# Fitting a minibinder to a ComF family protein

The binder covered a surface of the target, a ComF family protein, that ran from an N-terminal strand through a short loop to a helical patch of hydrophobic side chains bordered by charges. All structures and outcomes here were computed, and none was tested experimentally.

Target sequence: MLARNVSLFSYDDHLQALISTYKYRGDVALAHVFTDTLKRTYRKNFKGAIPVPIPLSEERLLERGFNQAAVLAEQLPVAYNACLVRTVNEDKQSKQSRRGRLRGYVRPFSFQGDAACVADKHMLLIDDIYTTGSTLRKAAVPLLEQGAKQVSALTVARG

Starting binder, 89 residues: SEIVQLTPEDLDNAYKRAAKYMTKKQKKEGKKLLKAAKNVKPKDYKKLIKKLRKILDKNKGKLKNPSYAFYLAFLHMLLQAVKQKEENQ

In silico complex, binder last:
Amino acid sequence: MLARNVSLFSYDDHLQALISTYKYRGDVALAHVFTDTLKRTYRKNFKGAIPVPIPLSEERLLERGFNQAAVLAEQLPVAYNACLVRTVNEDKQSKQSRRGRLRGYVRPFSFQGDAACVADKHMLLIDDIYTTGSTLRKAAVPLLEQGAKQVSALTVARG
Amino acid sequence: SEIVQLTPEDLDNAYKRAAKYMTKKQKKEGKKLLKAAKNVKPKDYKKLIKKLRKILDKNKGKLKNPSYAFYLAFLHMLLQAVKQKEENQ
């Protein structure tokens, strides 16, 4: 499903601490330390691909004030397309029900925007951590359904 | 899935971006590490890895300093080099 998956670093305790600080403190300066490495990696491996940051839920975005994946995508030499959103369960009862939890697990992401921006394009998912790849593979699904030619991923860390 | 092969140039660039957040002491230490990276030989990898781990451990509780990302990049470059050497033996 993912054509290529490239990460800057192997995941360890020190990297976990760094990424946790980045996520929770909003210190975008840490993302900027990797700017040139991200640009070089993009130009070498993903020239022409359209970056797509993995979305936060609306609740977490309001709580944290920024999307970590979007800040990383901003470092790349091309504009990103925020065309993925988390699939919304309509209320708390829906989220707590077995059906609502299963729907979010199977289809956590939905496409939003102009399908012409995705059709026959190479899409590049951006996220901070790649663990099992389940999140990235599930994010690729709506892009492929909209006719993406291929979907790849670029992350800071791989676990 | 692939891990980026970090280079001394990647370390130079990370240092340049982190330097504006560093104290004079951190800048001096970082420049020493960059110099060591250009001249490091396989026999010296483990010694330098040990030094970098000590720096990262001391800063684990002070997680907002961007120099932490620079030291981490350097550590991972050396770990990849050690792994590559072991695989070639």
């Amino acid at each position: 499903m993912l054509a290529r998956n490239v990460s800057l670093f192997s995941y360890d305790d020190h990297l976990q601490a760094l990424i946790s600080t980045y996520k929770y403190r909003g210190d975008v300066a840490l993302a900027h330390v990797f700017t040139d490495t991200l640009k070089r990696t993009y130009r070498k491996n993903f020239k022409g691909a359209i970056p797509v940051p993995i979305p936060l839920s609306e609740e977490r975005l309001l709580e944290r004030g920024f999307n970590q994946a979007a800040v990383l995508a901003e470092q790349l030499p091309v504009a990103y397309n925020a065309c993925l959103v988390r699939t919304v369960n309509e209320d708390k009862q829906s989220k707590q029900s077995r059906r609502g939890r299963l729907r979010g697990y199977v289809r956590p992401f939905s496409f939003q925007g102009d399908a012409a921006c995705v059709a026959d394009k190479h899409m590049l998912l951006i996220d901070d951590i790649y663990t099992t790849g389940s999140t990235l593979r599930k994010a690729a699904v709506p892009l492929l359904e909209q006719g993406a030619k291929q979907v790849s991923a670029l992350t800071v860390a791989r676990g | 899935s692939e891990i980026v092969q970090l280079t001394p140039e990647d370390l130079d660039n990370a240092y340049k971006r982190a330097a504006k957040y560093m104290t004079k002491k951190q800048k001096k230490e970082g420049k020493k590490l960059l110099k060591a990276a250009k001249n490091v030989k396989p026999k010296d990898y483990k010694k330098l890895i040990k030094k970098l781990r000590k720096i990262l451990d001391k800063n684990k509780g002070k997680l907002k300093n961007p120099s932490y990302a620079f030291y981490l990049a350097f550590l991972h470059m050396l770990l990849q080099a050690v792994k590559q050497k072991e695989e070639n033996q």

At the outset, the binder's N-terminal tail paired with the target's strand through backbone hydrogen bonds to N5 and S7. Binder helix 1 made salt bridges to target D36 and R40, helix 3 met target H14, and helix 4 lay across target F9, L15, L18, V33 and F34.

## Trial 1

Changing the binder from A to L at position 73 and M to F at position 77 gave a better predicted binder. The alanine had reached only target F9, whereas leucine also reached F34, plausibly filling space between the aromatic rings. Position 77 had no steady target contact before or after, though its contribution could not be separated. Both mutations entered the working design.

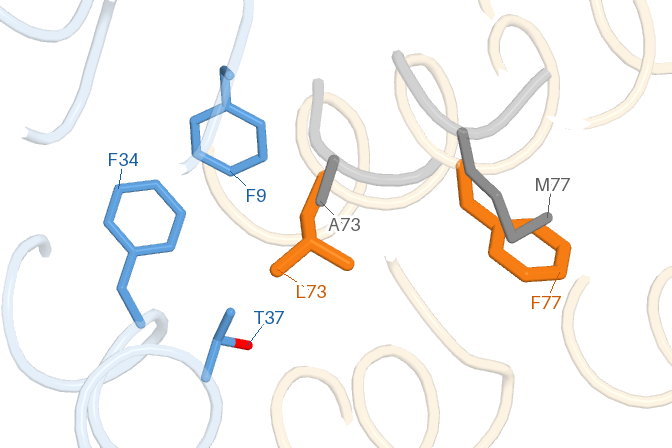
A to L at position 73 and M to F at position 77, with old side chains gray, new ones orange and target F9, F34 and T37 blue. Here and below, any dashes link polar atoms that lie close in one sampled model; some don't hold up in repeat predictions, and the text doesn't count them.

## Trial 2

With E to Q at position 29, H to Y at position 76 and A to G at position 81, the design ranked worse. The histidine had rested against target F9 and hydrogen-bonded to D12; tyrosine only grazed D12, and the binder shifted. Positions 29 and 81 made no lasting target contact, but glycine may have loosened helix 4.

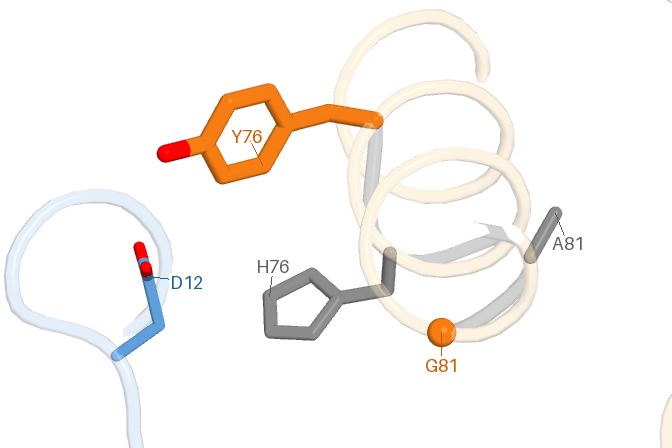
H to Y at position 76 and A to G at position 81 with target D12, the old binder overlaid on the new pose.

## Trial 3

S to A at position 1 and A to I at position 18 made a poorer predicted binder. Alanine stayed against target N5 and R158 but, lacking a hydroxyl, lost the hydrogen bond to R158. Isoleucine made fuller contact with target V33, while binder R17 left that valine and binder D10 left target T37. The added bulk may have nudged helix 1.

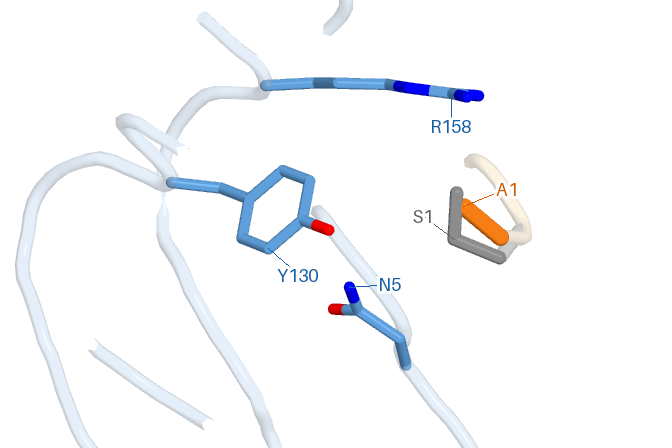
S to A at position 1, with target N5, Y130 and R158.

## Trial 4

R to Y at position 17, paired with L to D at position 72, ranked far worse. Tyrosine gave up the salt bridge to target D36, although it hydrogen-bonded to the backbone of A29. The likelier cost was at position 72, where a leucine nestled among target H14, L15 and L18 became a carboxylate close to the target's negative D12.

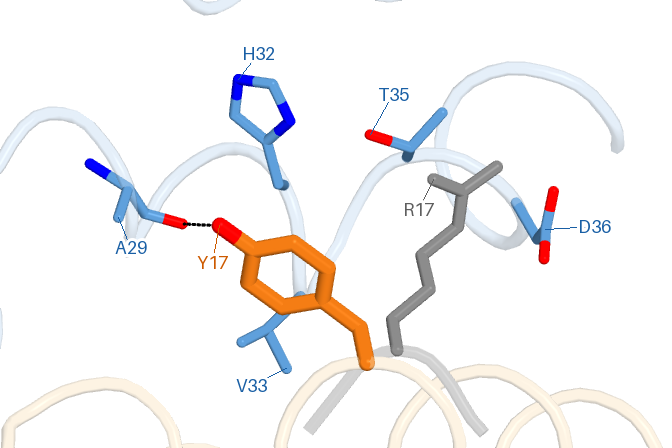
R to Y at position 17, with target A29, H32, V33, T35 and D36.

## Trial 5

Together, I to T at position 3, D to P at position 10 and L to E at position 73 gave a far poorer predicted binder. It could not be placed reliably, so its new contacts were unknown. On chemical grounds, threonine offered target F9 less hydrophobic surface, proline could not form the salt bridge to target R40, and glutamate put charge where leucine had met target F9 and F34.

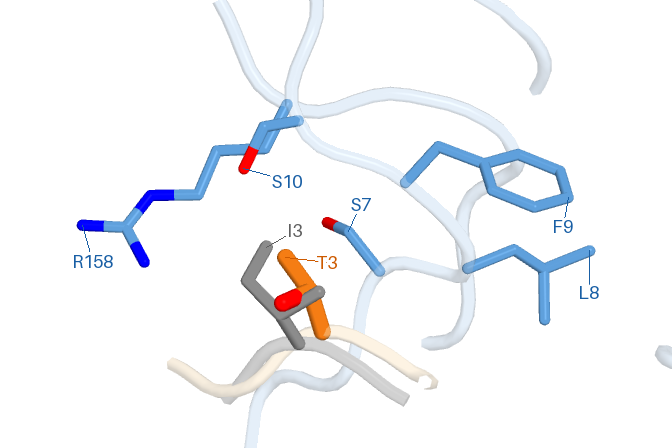
I to T at position 3, with target S7, L8, F9, S10 and R158.

## Trial 6

A tail carrying S to Y at position 1, E to K at position 2 and Q to W at position 5 ranked far worse. Positions 1 and 5 kept their contacts, and the backbone pairing survived. Lysine, however, lost the salt bridge to target R4 and the contact with V6, making the charge reversal the main suspect.

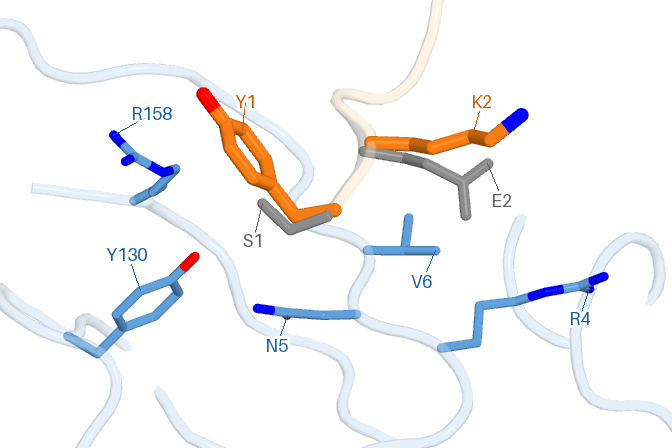
E to K at position 2 and S to Y at position 1, with target R4, N5, V6, Y130 and R158.

## Trial 7

This trial introduced A to W at positions 14 and 18 and L to W at position 73, and it ranked far worse. All three tryptophans reached target V33, but position 73 lost target F34, binder D10 lost target T37, and binder R17 lost target V33. So many large rings around one valine probably crowded the interface.

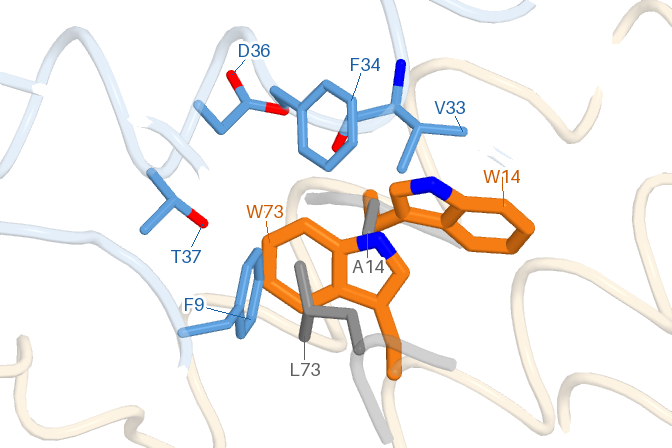
L to W at position 73 and A to W at position 14, with target F9, V33, F34, D36 and T37.

## Trial 8

D to E at position 10, L to A at position 63 and L to F at position 75 ranked better, and all were carried forward. Glutamate kept the salt bridge to target R40 and lay against that residue, though it lost the hydrogen bond to T37. Alanine gave up close packing with target A17 and T21, and phenylalanine made no steady target contact. These local changes did not clearly explain the gain. Elsewhere, binder F70 settled onto target A29 and L30, suggesting that helix 4 sat better.

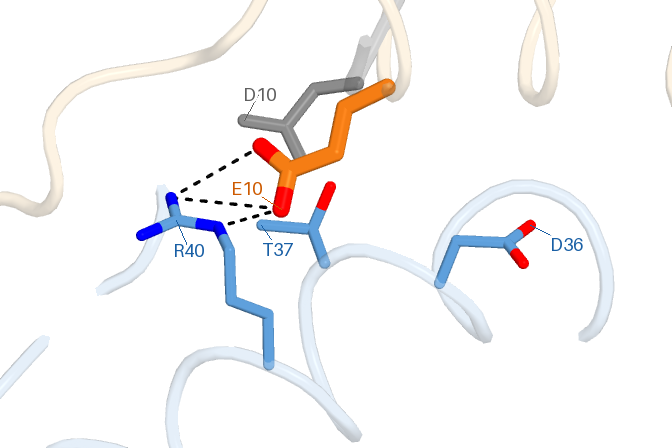
D to E at position 10, with target D36, T37 and R40.

## Trial 9

L to N at position 56 with K to R at position 64 produced a far poorer predicted binder. Leucine had leaned on target H14, whereas asparagine moved to L18 and hydrogen-bonded to its backbone. Binder L73 meanwhile lost target L18, so the polar group may have disturbed hydrophobic packing there. Position 64 merely traded a glancing contact with target T21 for one with D27.

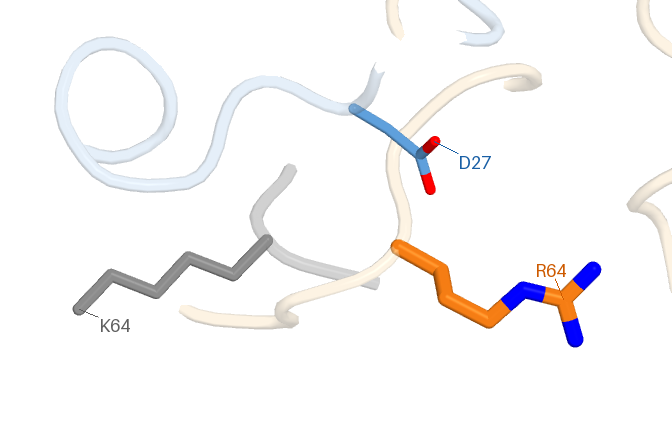
K to R at position 64 with target D27, the old binder overlaid on the new pose.

## Trial 10

E to D at position 10, A to L at position 63 and H to Y at position 76 yielded a better predicted binder, which became the working design. The two reversions restored the hydrogen bond to target T37 and the contact with A17. Where histidine had touched target D12 and L15, tyrosine also reached F9, H14 and L18 and hydrogen-bonded to D12. An aromatic ring with a polar tip seemed to suit this mixed surface. The same mutation had made little contact in trial 2, so its fit apparently depended on the surrounding sequence.

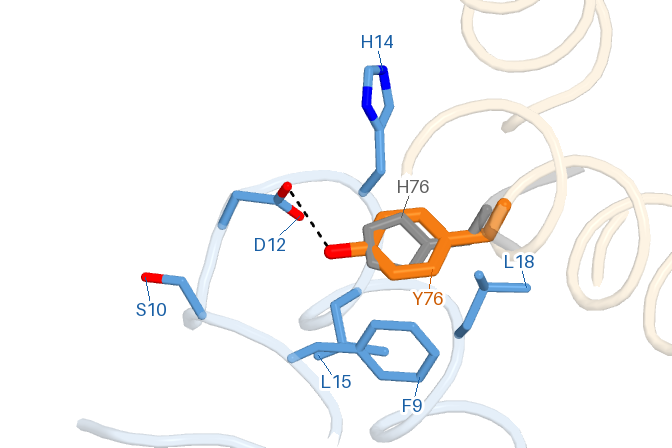
H to Y at position 76, with target F9, S10, D12, H14, L15 and L18.

## Trial 11

F to H at position 70, L to S at position 72 and F to W at position 77 left the ranking essentially unchanged and were not kept. Histidine held target A29 and L30 but lost V33. Binder F77 by now lay against target F9, V33 and F34, and tryptophan preserved this while adding a hydrogen bond to T37, perhaps offsetting the loss. Position 72 only brushed target L18 with either side chain, so it had less to lose than in trial 4.

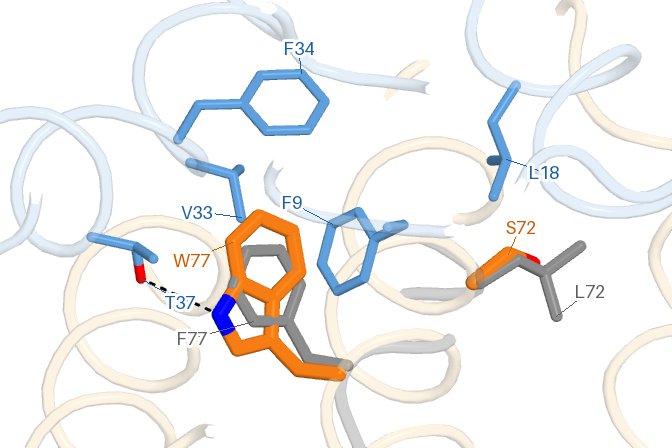
F to W at position 77 and L to S at position 72, with target F9, L18, V33, F34 and T37.

## Trial 12

After V to M at position 4 and F to D at position 77, the design ranked far worse. Methionine reproduced the valine's contacts with target S7, L8 and T41. Aspartate kept only target F9, losing V33 and F34, and the binder moved. The likely cause was the cost of stripping water from a carboxylate on a hydrophobic patch.

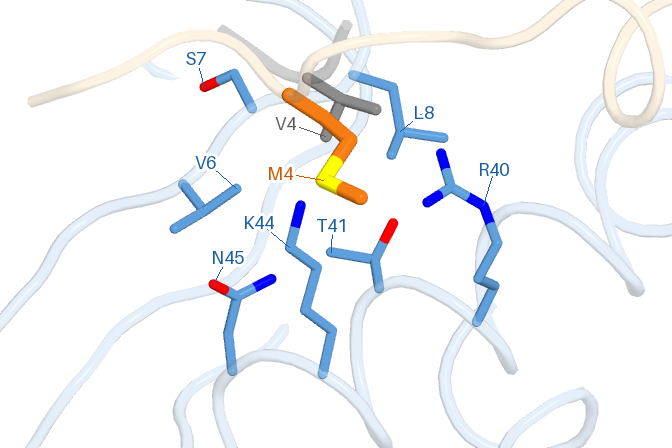
V to M at position 4, with target residues including S7, L8 and T41.

## Trial 13

S to D at position 1, P to K at position 66 and Y to H at position 76 ranked about level with the working design, which stood. Aspartate exchanged hydrogen bonding to target R158 for N5, and lysine formed a salt bridge with target D27. Histidine lost target F9, L18 and the hydrogen bond to D12, but bonded to the backbone of L15. Gains and losses may have cancelled.

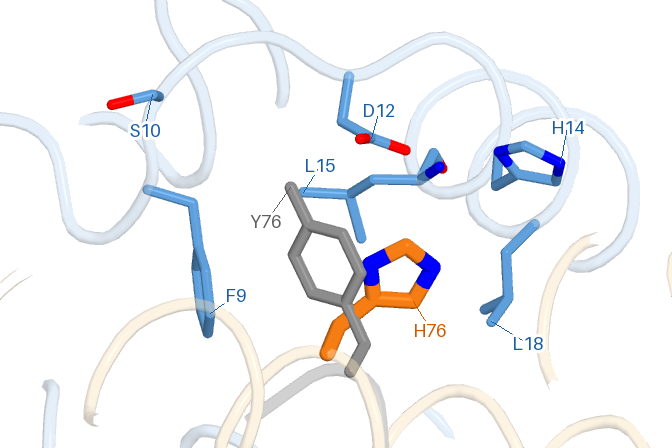
Y to H at position 76, with target F9, S10, D12, H14, L15 and L18.

## Trial 14

Combining I to T at position 3, R to W at position 17 and Y to D at position 76 gave a poorer predicted binder. Threonine kept target F9 but lost S10 and R158, and tryptophan replaced the salt bridge to target D36 with a hydrogen bond. Aspartate surrendered the tyrosine's broad packing and put negative charge beside target D12. Each could have contributed.

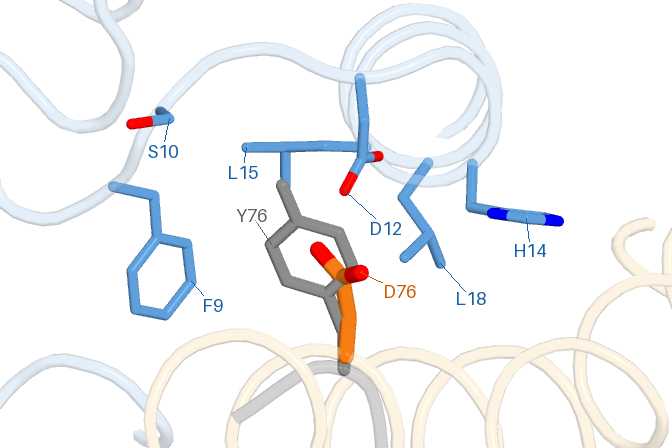
Y to D at position 76, with target F9, S10, D12, H14, L15 and L18.

## Trial 15

R to Q at position 17, K to M at position 60 and N to D at position 65 made no clear difference to the ranking and were set aside. Glutamine stayed on target H32 and V33, shedding both the salt bridge to D36 and the like-charge approach to K39. Methionine gained contact with target H14, while position 65 still only skimmed target R25. The salt bridge therefore looked dispensable in this combination.

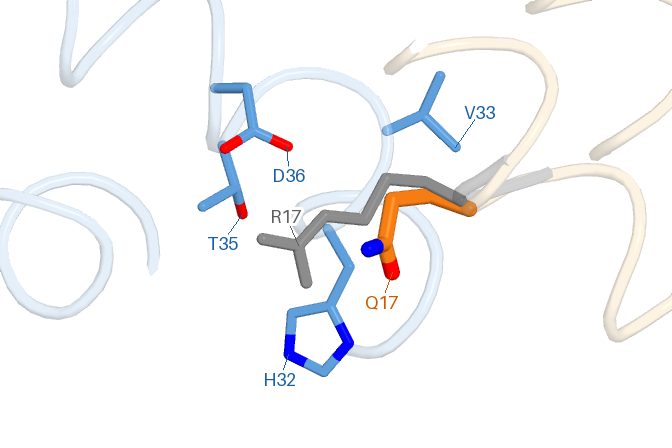
R to Q at position 17, with target H32, V33, T35 and D36.

## Trial 16

Q to W at position 5, R to H at position 17 and P to D at position 66 ranked worse. Position 5 kept its backbone hydrogen bond to target R40, and histidine offered target D36 a hydrogen bond in place of the salt bridge. Aspartate paired with target R25 but also approached the negative D27, and binder A69 lost target L30. The new ion pair apparently did not repay these costs.

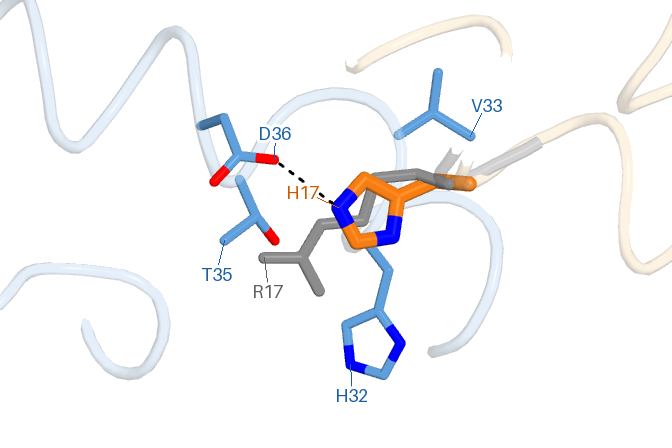
R to H at position 17, with target H32, V33, T35 and D36.

## The resulting design

The best design came from trial 10 and ranked far better than the start, with a confidently predicted interface. It carried A to L at position 73, L to F at position 75, H to Y at position 76 and M to F at position 77, all in helix 4.

Final binder: SEIVQLTPEDLDNAYKRAAKYMTKKQKKEGKKLLKAAKNVKPKDYKKLIKKLRKILDKNKGKLKNPSYAFYLLFFYFLLQAVKQKEENQ

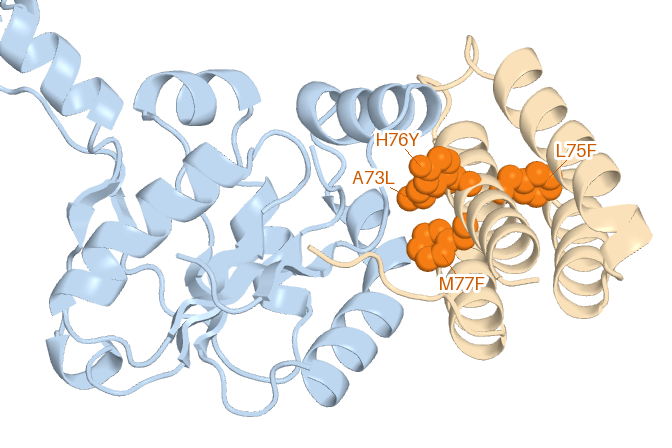
The final complex, with the target pale blue, the binder pale orange and side chains that differ from the start as orange spheres.

## What this target wants

The predictions favored broad hydrophobic coverage by helix 4, although mutations always came in groups and individual roles remained inferences. Binder F70 covered target A29, L30 and V33; binder L73 met target L18, L30, V33 and F34; and binder F77 met target F9, V33 and F34. Position 76 suited a polar aromatic residue beside target D12, either tyrosine or histidine depending on context. Binder F75 was retained without a clear interface role.

Around that core, the favored designs kept the tail paired with the target's strand, with an acid at binder position 2 facing target R4 and hydrophobic side chains at binder positions 3 and 4. They also had aspartate or glutamate at position 10 for target R40, and leucine at position 56 against target H14. Position 17 accommodated arginine or glutamine, while every combination placing a ring there ranked lower.

The predictions argued against acids at binder positions 72, 73, 76 and 77, a positive charge at position 2, asparagine at position 56, and several bulky rings crowded around target V33.